# Edits to a minibinder against a PucR helix-turn-helix protein

The target was a PucR C-terminal helix-turn-helix domain-containing protein from Pseudomonadota.

Target sequence: MAQHLRPANGYCSFNELGVLRLLQGIVDRSLIDDFVSRTLGPLIAPGRKQANALVHTLDALLIENGNGLKAAQRLGLHRNTINQRIQRIEQLSGQPIDDPLFRMNASVAMLIWRMSEAHGKE

Starting binder: SQEEDLIAAKEELIAELKEIAANADPDEEETDLFLELDEARNKAIRKFLRKHNLTFEDISDEALDDFFDPIDAEIEELLKEFVAKVAEAEAAQ

Computed backbone of the complex, before any changes:
Amino acid sequence: MAQHLRPANGYCSFNELGVLRLLQGIVDRSLIDDFVSRTLGPLIAPGRKQANALVHTLDALLIENGNGLKAAQRLGLHRNTINQRIQRIEQLSGQPIDDPLFRMNASVAMLIWRMSEAHGKE
Amino acid sequence: SQEEDLIAAKEELIAELKEIAANADPDEEETDLFLELDEARNKAIRKFLRKHNLTFEDISDEALDDFFDPIDAEIEELLKEFVAKVAEAEAAQ
Repeated sequence: MAQHLRPANGYCSFNELGVLRLLQGIVDRSLIDDFVSRTLGPLIAPGRKQANALVHTLDALLIENGNGLKAAQRLGLHRNTINQRIQRIEQLSGQPIDDPLFRMNASVAMLIWRMSEAHGKE
Repeated sequence: SQEEDLIAAKEELIAELKEIAANADPDEEETDLFLELDEARNKAIRKFLRKHNLTFEDISDEALDDFFDPIDAEIEELLKEFVAKVAEAEAAQ
């Protein structure tokens, strides 16, 4: 299985391989759910009417390495909209969006969330 | 015209934002109201862009500012009014 994840010419990202191996090693699903809940839960709290807008915005920012203009282009949004959503993300998470620990945890949680979204999408 | 359609979209959106805020449940969190207003704004500009087969790059910065500045100010005002209304209701309990 590990060899299925390694490109023959070494283009596989280290984070992609490491996170997949970590996830395969976690038997207790509640540990994964707890991590995602603690990291992204403030953005996807129960009862939220406009579900996932803030999570999708965070995802776009992480993909674009914190570049708000490129994140706005990816989402089809105006730059002011991205800035307002960033402020809301920071309020809810209690952390600056460019904090290294927050970004590290958010990147891992987002990978888990994306895999869950693709699998359970109805 | 494109300019007339954008002005109309802005006016229609302002009316919709006010209705969303007026119908907001006092037990609703401010963030949930923000996201409803934010989504309405997103839908309005996407509808305009789709109707005219445009992207944001096709619209001058001045025209975008004329659209977004009053909308963003309205959203901020509606959220402040919501927070104040909830605070008054809680104080009355």

All structures and effects on binding described here were predicted computationally, not measured in a laboratory.

## E28Q/F68Y

E28Q/F68Y was predicted to bind better than the starting binder and became the best design so far. Binder loop residue 28 lost its salt bridge to target K49, while Y68, in helix 3, lay against target H78 as phenylalanine had. Binder T31, L35 and E36 also lost contacts, leaving the gain unexplained.

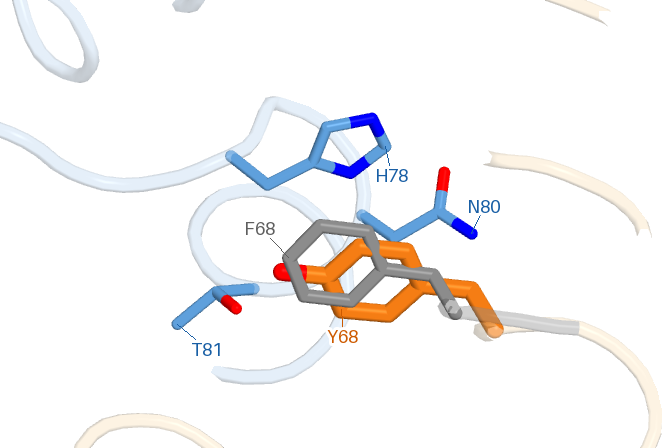
F68Y beside target H78, N80 and T81, with the old side chain gray, the new one orange and target residues blue. Only one of the repeated predictions is pictured each time, with dashes for its possible hydrogen bonds; the discussion ignores those that don't recur across predictions.

## F34R/L35F/E36Q

F34R/L35F/E36Q gave a large predicted loss, and the mutant could not be placed reliably. In binder helix 2, F34 had rested against target Q84 and R88, and L35 against R48 and L54; E36 had no stable partner. Another positive charge near R88 or a bulkier residue 35 could have been responsible.

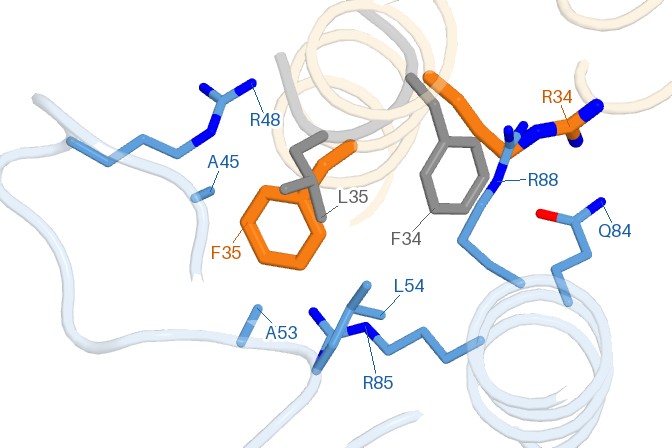
L35F and F34R laid onto the earlier pose, near target R48, L54, Q84 and R88.

## Y68L

With Y68L, predicted affinity was much lower. Leucine touched target N80 instead of H78, and binder F34 and D72 lost their contacts with target Q84 and N80, respectively. A flat aromatic ring probably suited the histidine better than a branched aliphatic chain.

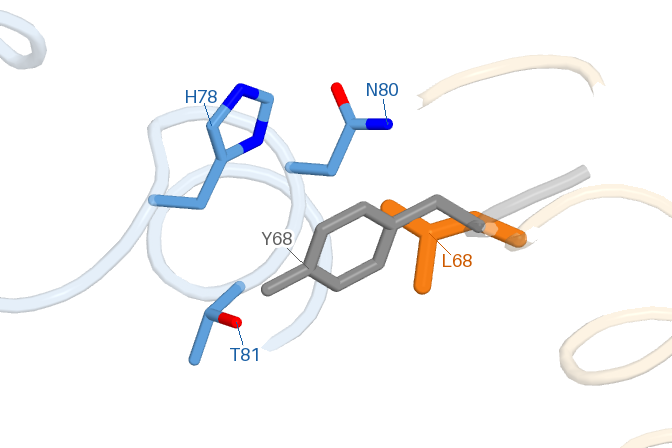
Y68L with target H78, N80 and T81.

## F34L/D72L

F34L/D72L was far less likely to bind, by the model, which found no dependable arrangement. The edits removed the binder's ring against target Q84 and R88 and the helix 3 carboxylate hydrogen-bonded to target N80. Either could have mattered.

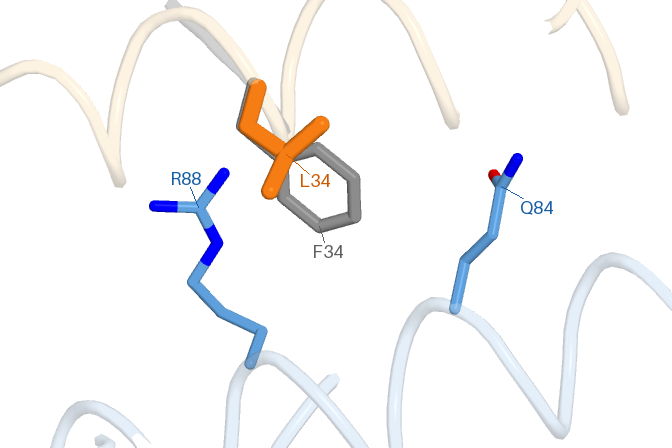
F34L laid onto the earlier pose, beside target Q84 and R88.

## D38N

D38N was predicted to be very harmful, leaving the binding mode uncertain. Binder D38, in helix 2, had formed a salt bridge with target R85. Asparagine is nearly the same size but neutral, so the charge was probably what counted.

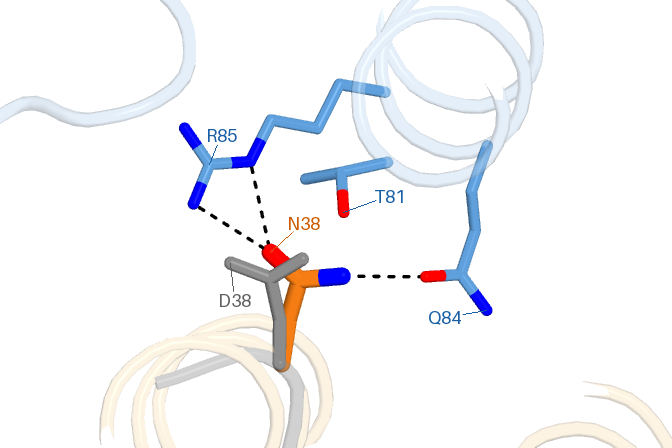
D38N with target T81, Q84 and R85.

## F34Y/K43L/D72R

Predicted affinity was lower for F34Y/K43L/D72R. Binder Y34 kept the contact with target R88 but not Q84, which R72 now touched in place of the former hydrogen bond to N80. Binder residue 43 had no lasting contact in either form. Added positive charge may have been unwelcome on this arginine-rich target, though no edit was isolated.

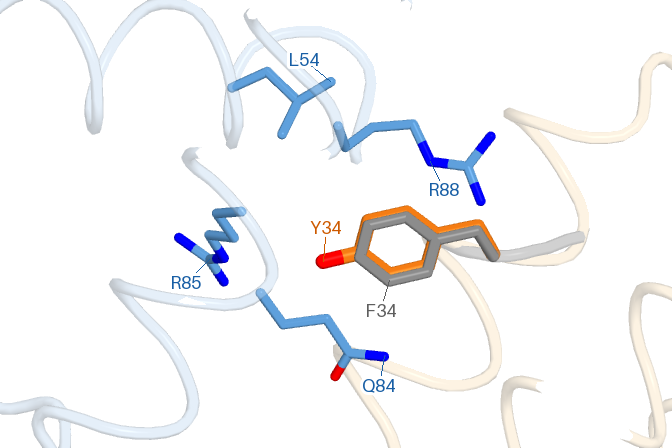
F34Y with target L54, Q84, R85 and R88.

## E30L/D32Y/F34A

E30L/D32Y/F34A was predicted to bind much worse and yielded no trustworthy complex. Binder helix 2 gave up E30's salt bridge to target R88, D32's marginal contact with R48, and the F34 ring. Stripping two partners from R88 at once was a plausible cause.

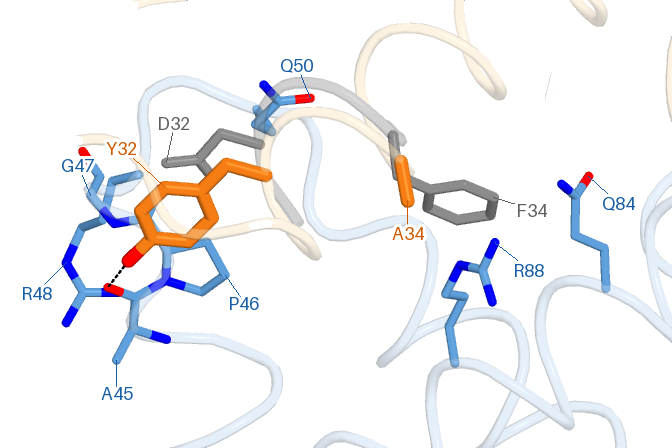
D32Y and F34A near target R48, Q84 and R88.

## L35E

L35E brought a predicted loss. Leucine had touched target R48 and L54; glutamate reached A45, R48, N52 and A53 and hydrogen-bonded to the A53 backbone. Binder E29, T31 and D32 also gained contacts, but the F34 contact with target Q84 and the D72 bond to target N80 disappeared. The new interactions apparently did not compensate for placing a charge in a partly nonpolar patch.

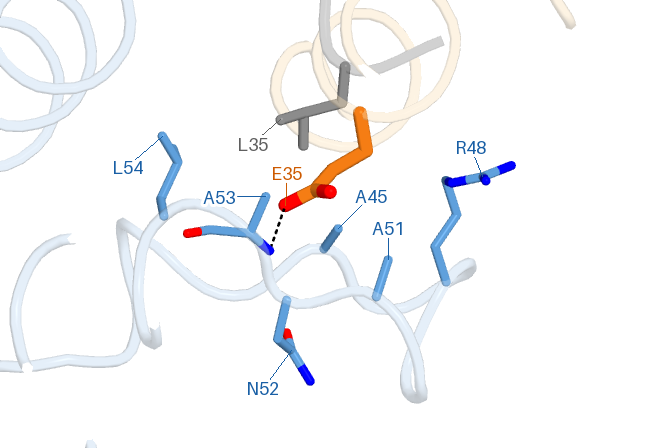
L35E among target A45, R48, N52, A53 and L54.

## D32N/L33M/L64I

The D32N/L33M/L64I mutant was less likely to bind, by the model. Binder N32 lay more fully against target R48 but was uncharged, residue 33 still had no stable partner, and I64 in helix 3 retained leucine's contact with target H78. A salt bridge between binder D65 and target R79 vanished, so weaker charge pairing may have contributed.

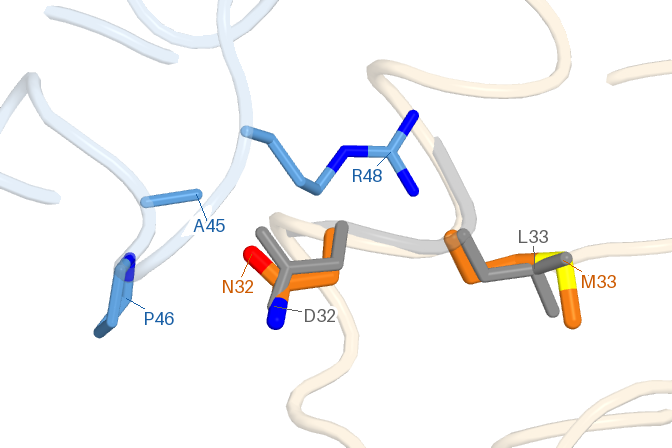
D32N and L33M near target A45, P46 and R48.

## L35M/E36N/F56R

L35M/E36N/F56R was predicted to bind worse. Binder M35 kept target L54 but lost R48, and residue 36 remained unengaged. In a binder loop, F56 had covered target L77 and H78; arginine kept H78 and hydrogen-bonded to the L77 backbone. The contacts did not single out a cause.

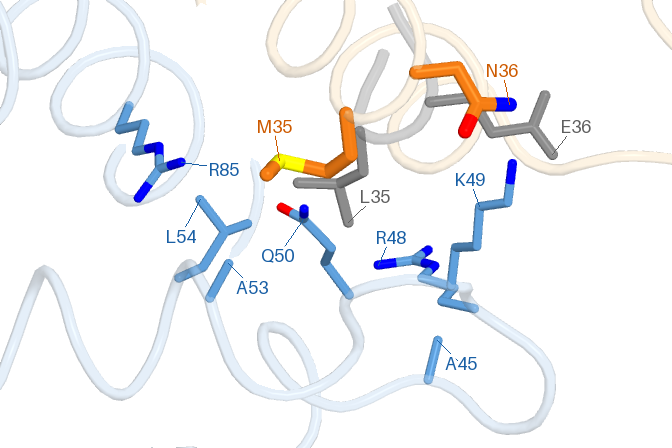
L35M and E36N near target R48, K49, Q50 and L54.

## E36V

E36V left predicted affinity about unchanged and was not kept. Neither side chain held a target residue steadily, which probably explained the tolerance. Nearby, binder D32 settled against target R48, while binder L35 shifted from R48 to Q50.

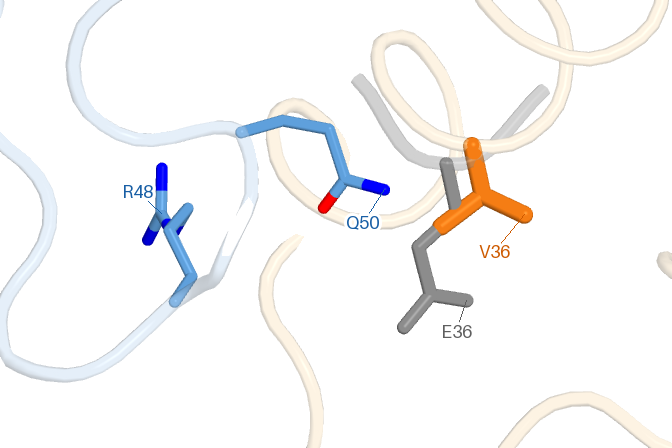
E36V with target R48 and Q50.

## T31L/F34Y/I75M

T31L/F34Y/I75M gave a predicted gain and replaced E28Q/F68Y as the best design so far, retaining those edits. In binder helix 2, T31 had only grazed target R48, R88 and L92, whereas leucine sat against R88 and L92. Y34 kept R88 and hydrogen-bonded to target Q84, which M75 in helix 3 newly brushed. Better nonpolar burial and the added bond were both possible contributors.

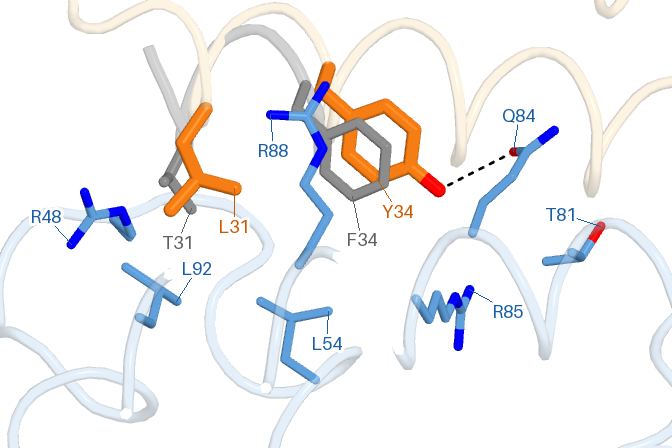
T31L and F34Y near target R48, Q84, R88 and L92.

## E29D/D38S

Predicted affinity was far lower with E29D/D38S, and no reliable placement emerged. Binder loop residue E29 had formed a salt bridge with target R48, and D38 with R85. Shortening the first acid may have hurt, but the earlier D38N result suggested that removing the second could suffice.

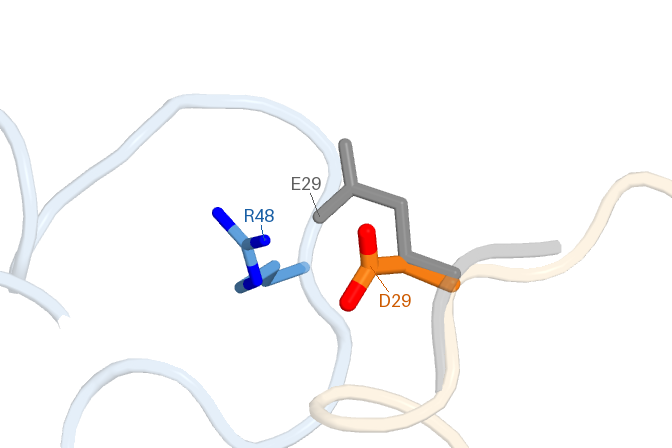
E29D laid onto the earlier pose, beside target R48.

## Y34F

The reversion Y34F was predicted to be harmless, though no improvement, and tyrosine stayed. Phenylalanine lost the hydrogen bond to target Q84 but lay against both Q84 and R88. The hydroxyl thus seemed dispensable, pointing to T31L, I75M or both for the preceding gain.

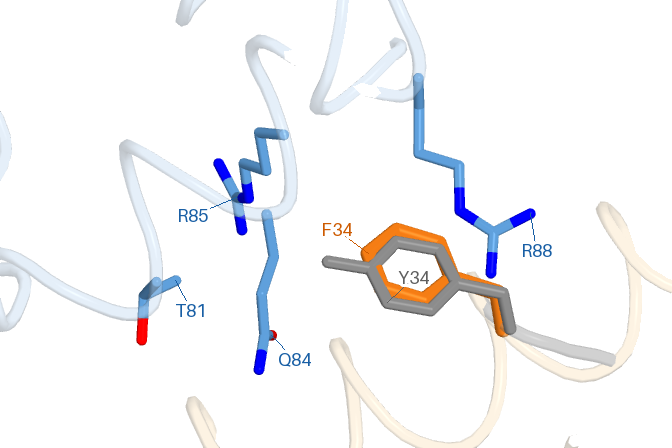
Y34F with target T81, Q84, R85 and R88.

## F56Q

F56Q made little difference to predicted binding and was not carried forward. Glutamine traded the ring's contacts with target L77 and H78 for a hydrogen bond to the G76 backbone, and binder D65 gained one to H78. Polar interactions apparently offset the lost packing.

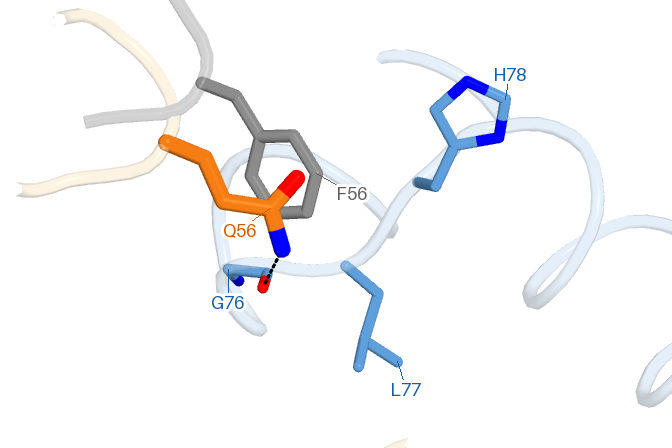
F56Q with target G76, L77 and H78.

## E30L/R41W

E30L/R41W was predicted to be highly harmful, and the model could not settle on a complex. Binder helix 2 lost both the E30 salt bridge to target R88 and the R41 hydrogen bond to target Q84. Both mutants containing E30L fared badly, although tryptophan's bulk could also have mattered here.

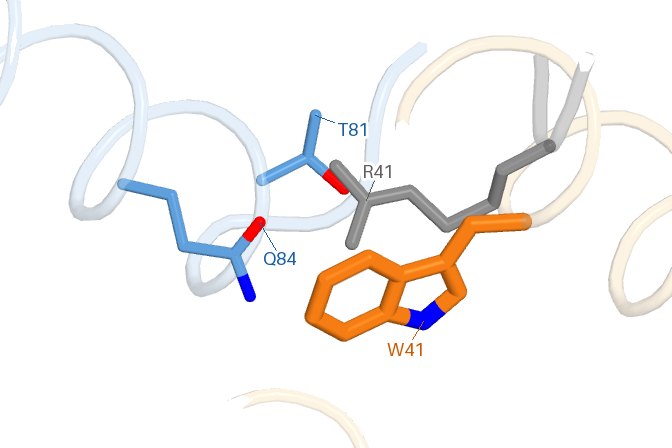
R41W with target T81 and Q84.

## Y34F/Y68R

Y34F/Y68R produced a large predicted loss, with no credible docking. Because Y34F alone had been tolerated, the likely cause was Y68R, which replaced the binder's ring against target H78 with a flexible, positive chain. This agreed with Y68L in suggesting an aromatic preference.

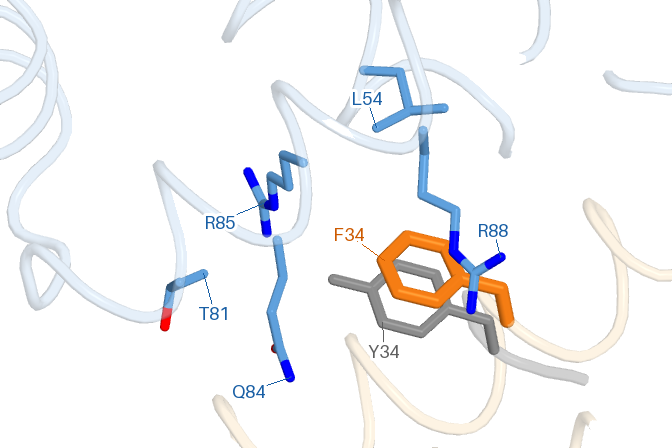
Y34F with target L54, T81, Q84, R85 and R88.

## E30D

E30D was predicted to bind worse, although binder residue 30 kept its salt bridge to target R88. The contacts did not account for this; aspartate's shorter reach or weaker helix propensity might have.

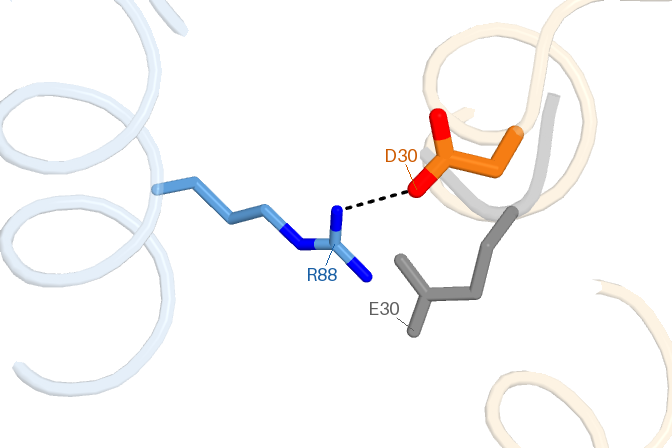
E30D with target R88.

## D72N

Predicted affinity was higher with D72N, which was kept. Binder D72 had by then only skimmed target N80 and Q84, whereas asparagine rested against Q84. Binder L31 moved from target L92 to L43, Y34 gained target L54, and R41 came near the like-charged target R85. A neutral amide may have fitted more comfortably than a carboxylate with no salt bridge.

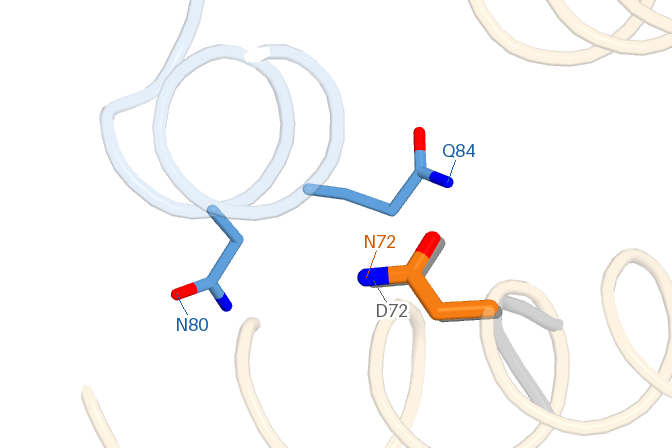
D72N beside target N80 and Q84, with the old binder laid onto the new pose.

## The final design

The best design overall carried E28Q/T31L/F34Y/F68Y/D72N/I75M. It was predicted to bind far better than the starting binder, with a confidently modelled interface.

Final binder: SQEEDLIAAKEELIAELKEIAANADPDQEELDLYLELDEARNKAIRKFLRKHNLTFEDISDEALDDFYDPINAEMEELLKEFVAKVAEAEAAQ

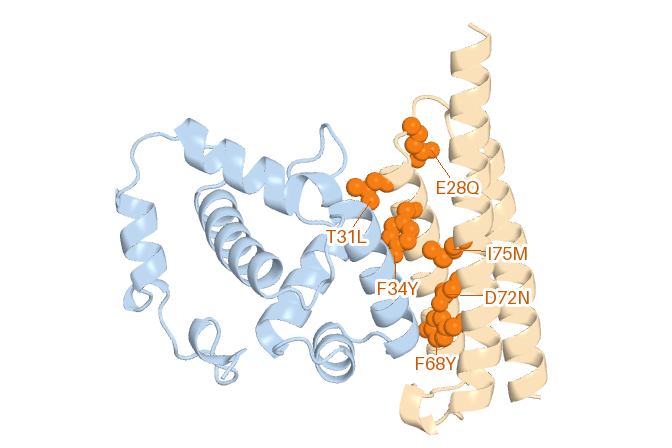
The final complex, with the target pale blue, the binder pale orange and side chains that differ from the start as orange spheres.

## What the predictions favor

The predictions favored acids on binder helix 2 facing the target's arginines: D38 against R85, and glutamate rather than aspartate at 30 against R88. Binder D32 also paired with target R48 in the final model, though it was never edited alone.

Aromatic residues were favored at two binder positions: phenylalanine or tyrosine at 34, against target Q84 and R88, and tyrosine at 68, against H78, where the starting phenylalanine had also sat. Leucine suited binder position 35 and probably 31, which finally lay against target L43, I44 and A45. Asparagine was preferred to aspartate at 72, beside target Q84. Binder R41 and L64 contacted target Q84 and H78, respectively, but their importance was not isolated. Position 36 tolerated valine, and 56 glutamine.

The predictions argued against neutralizing binder D38, shortening E30, putting an acid at 35 or removing the ring at 68. Every mutant that introduced an arginine or a nonaromatic residue 34 was also predicted to bind worse, although each carried other edits.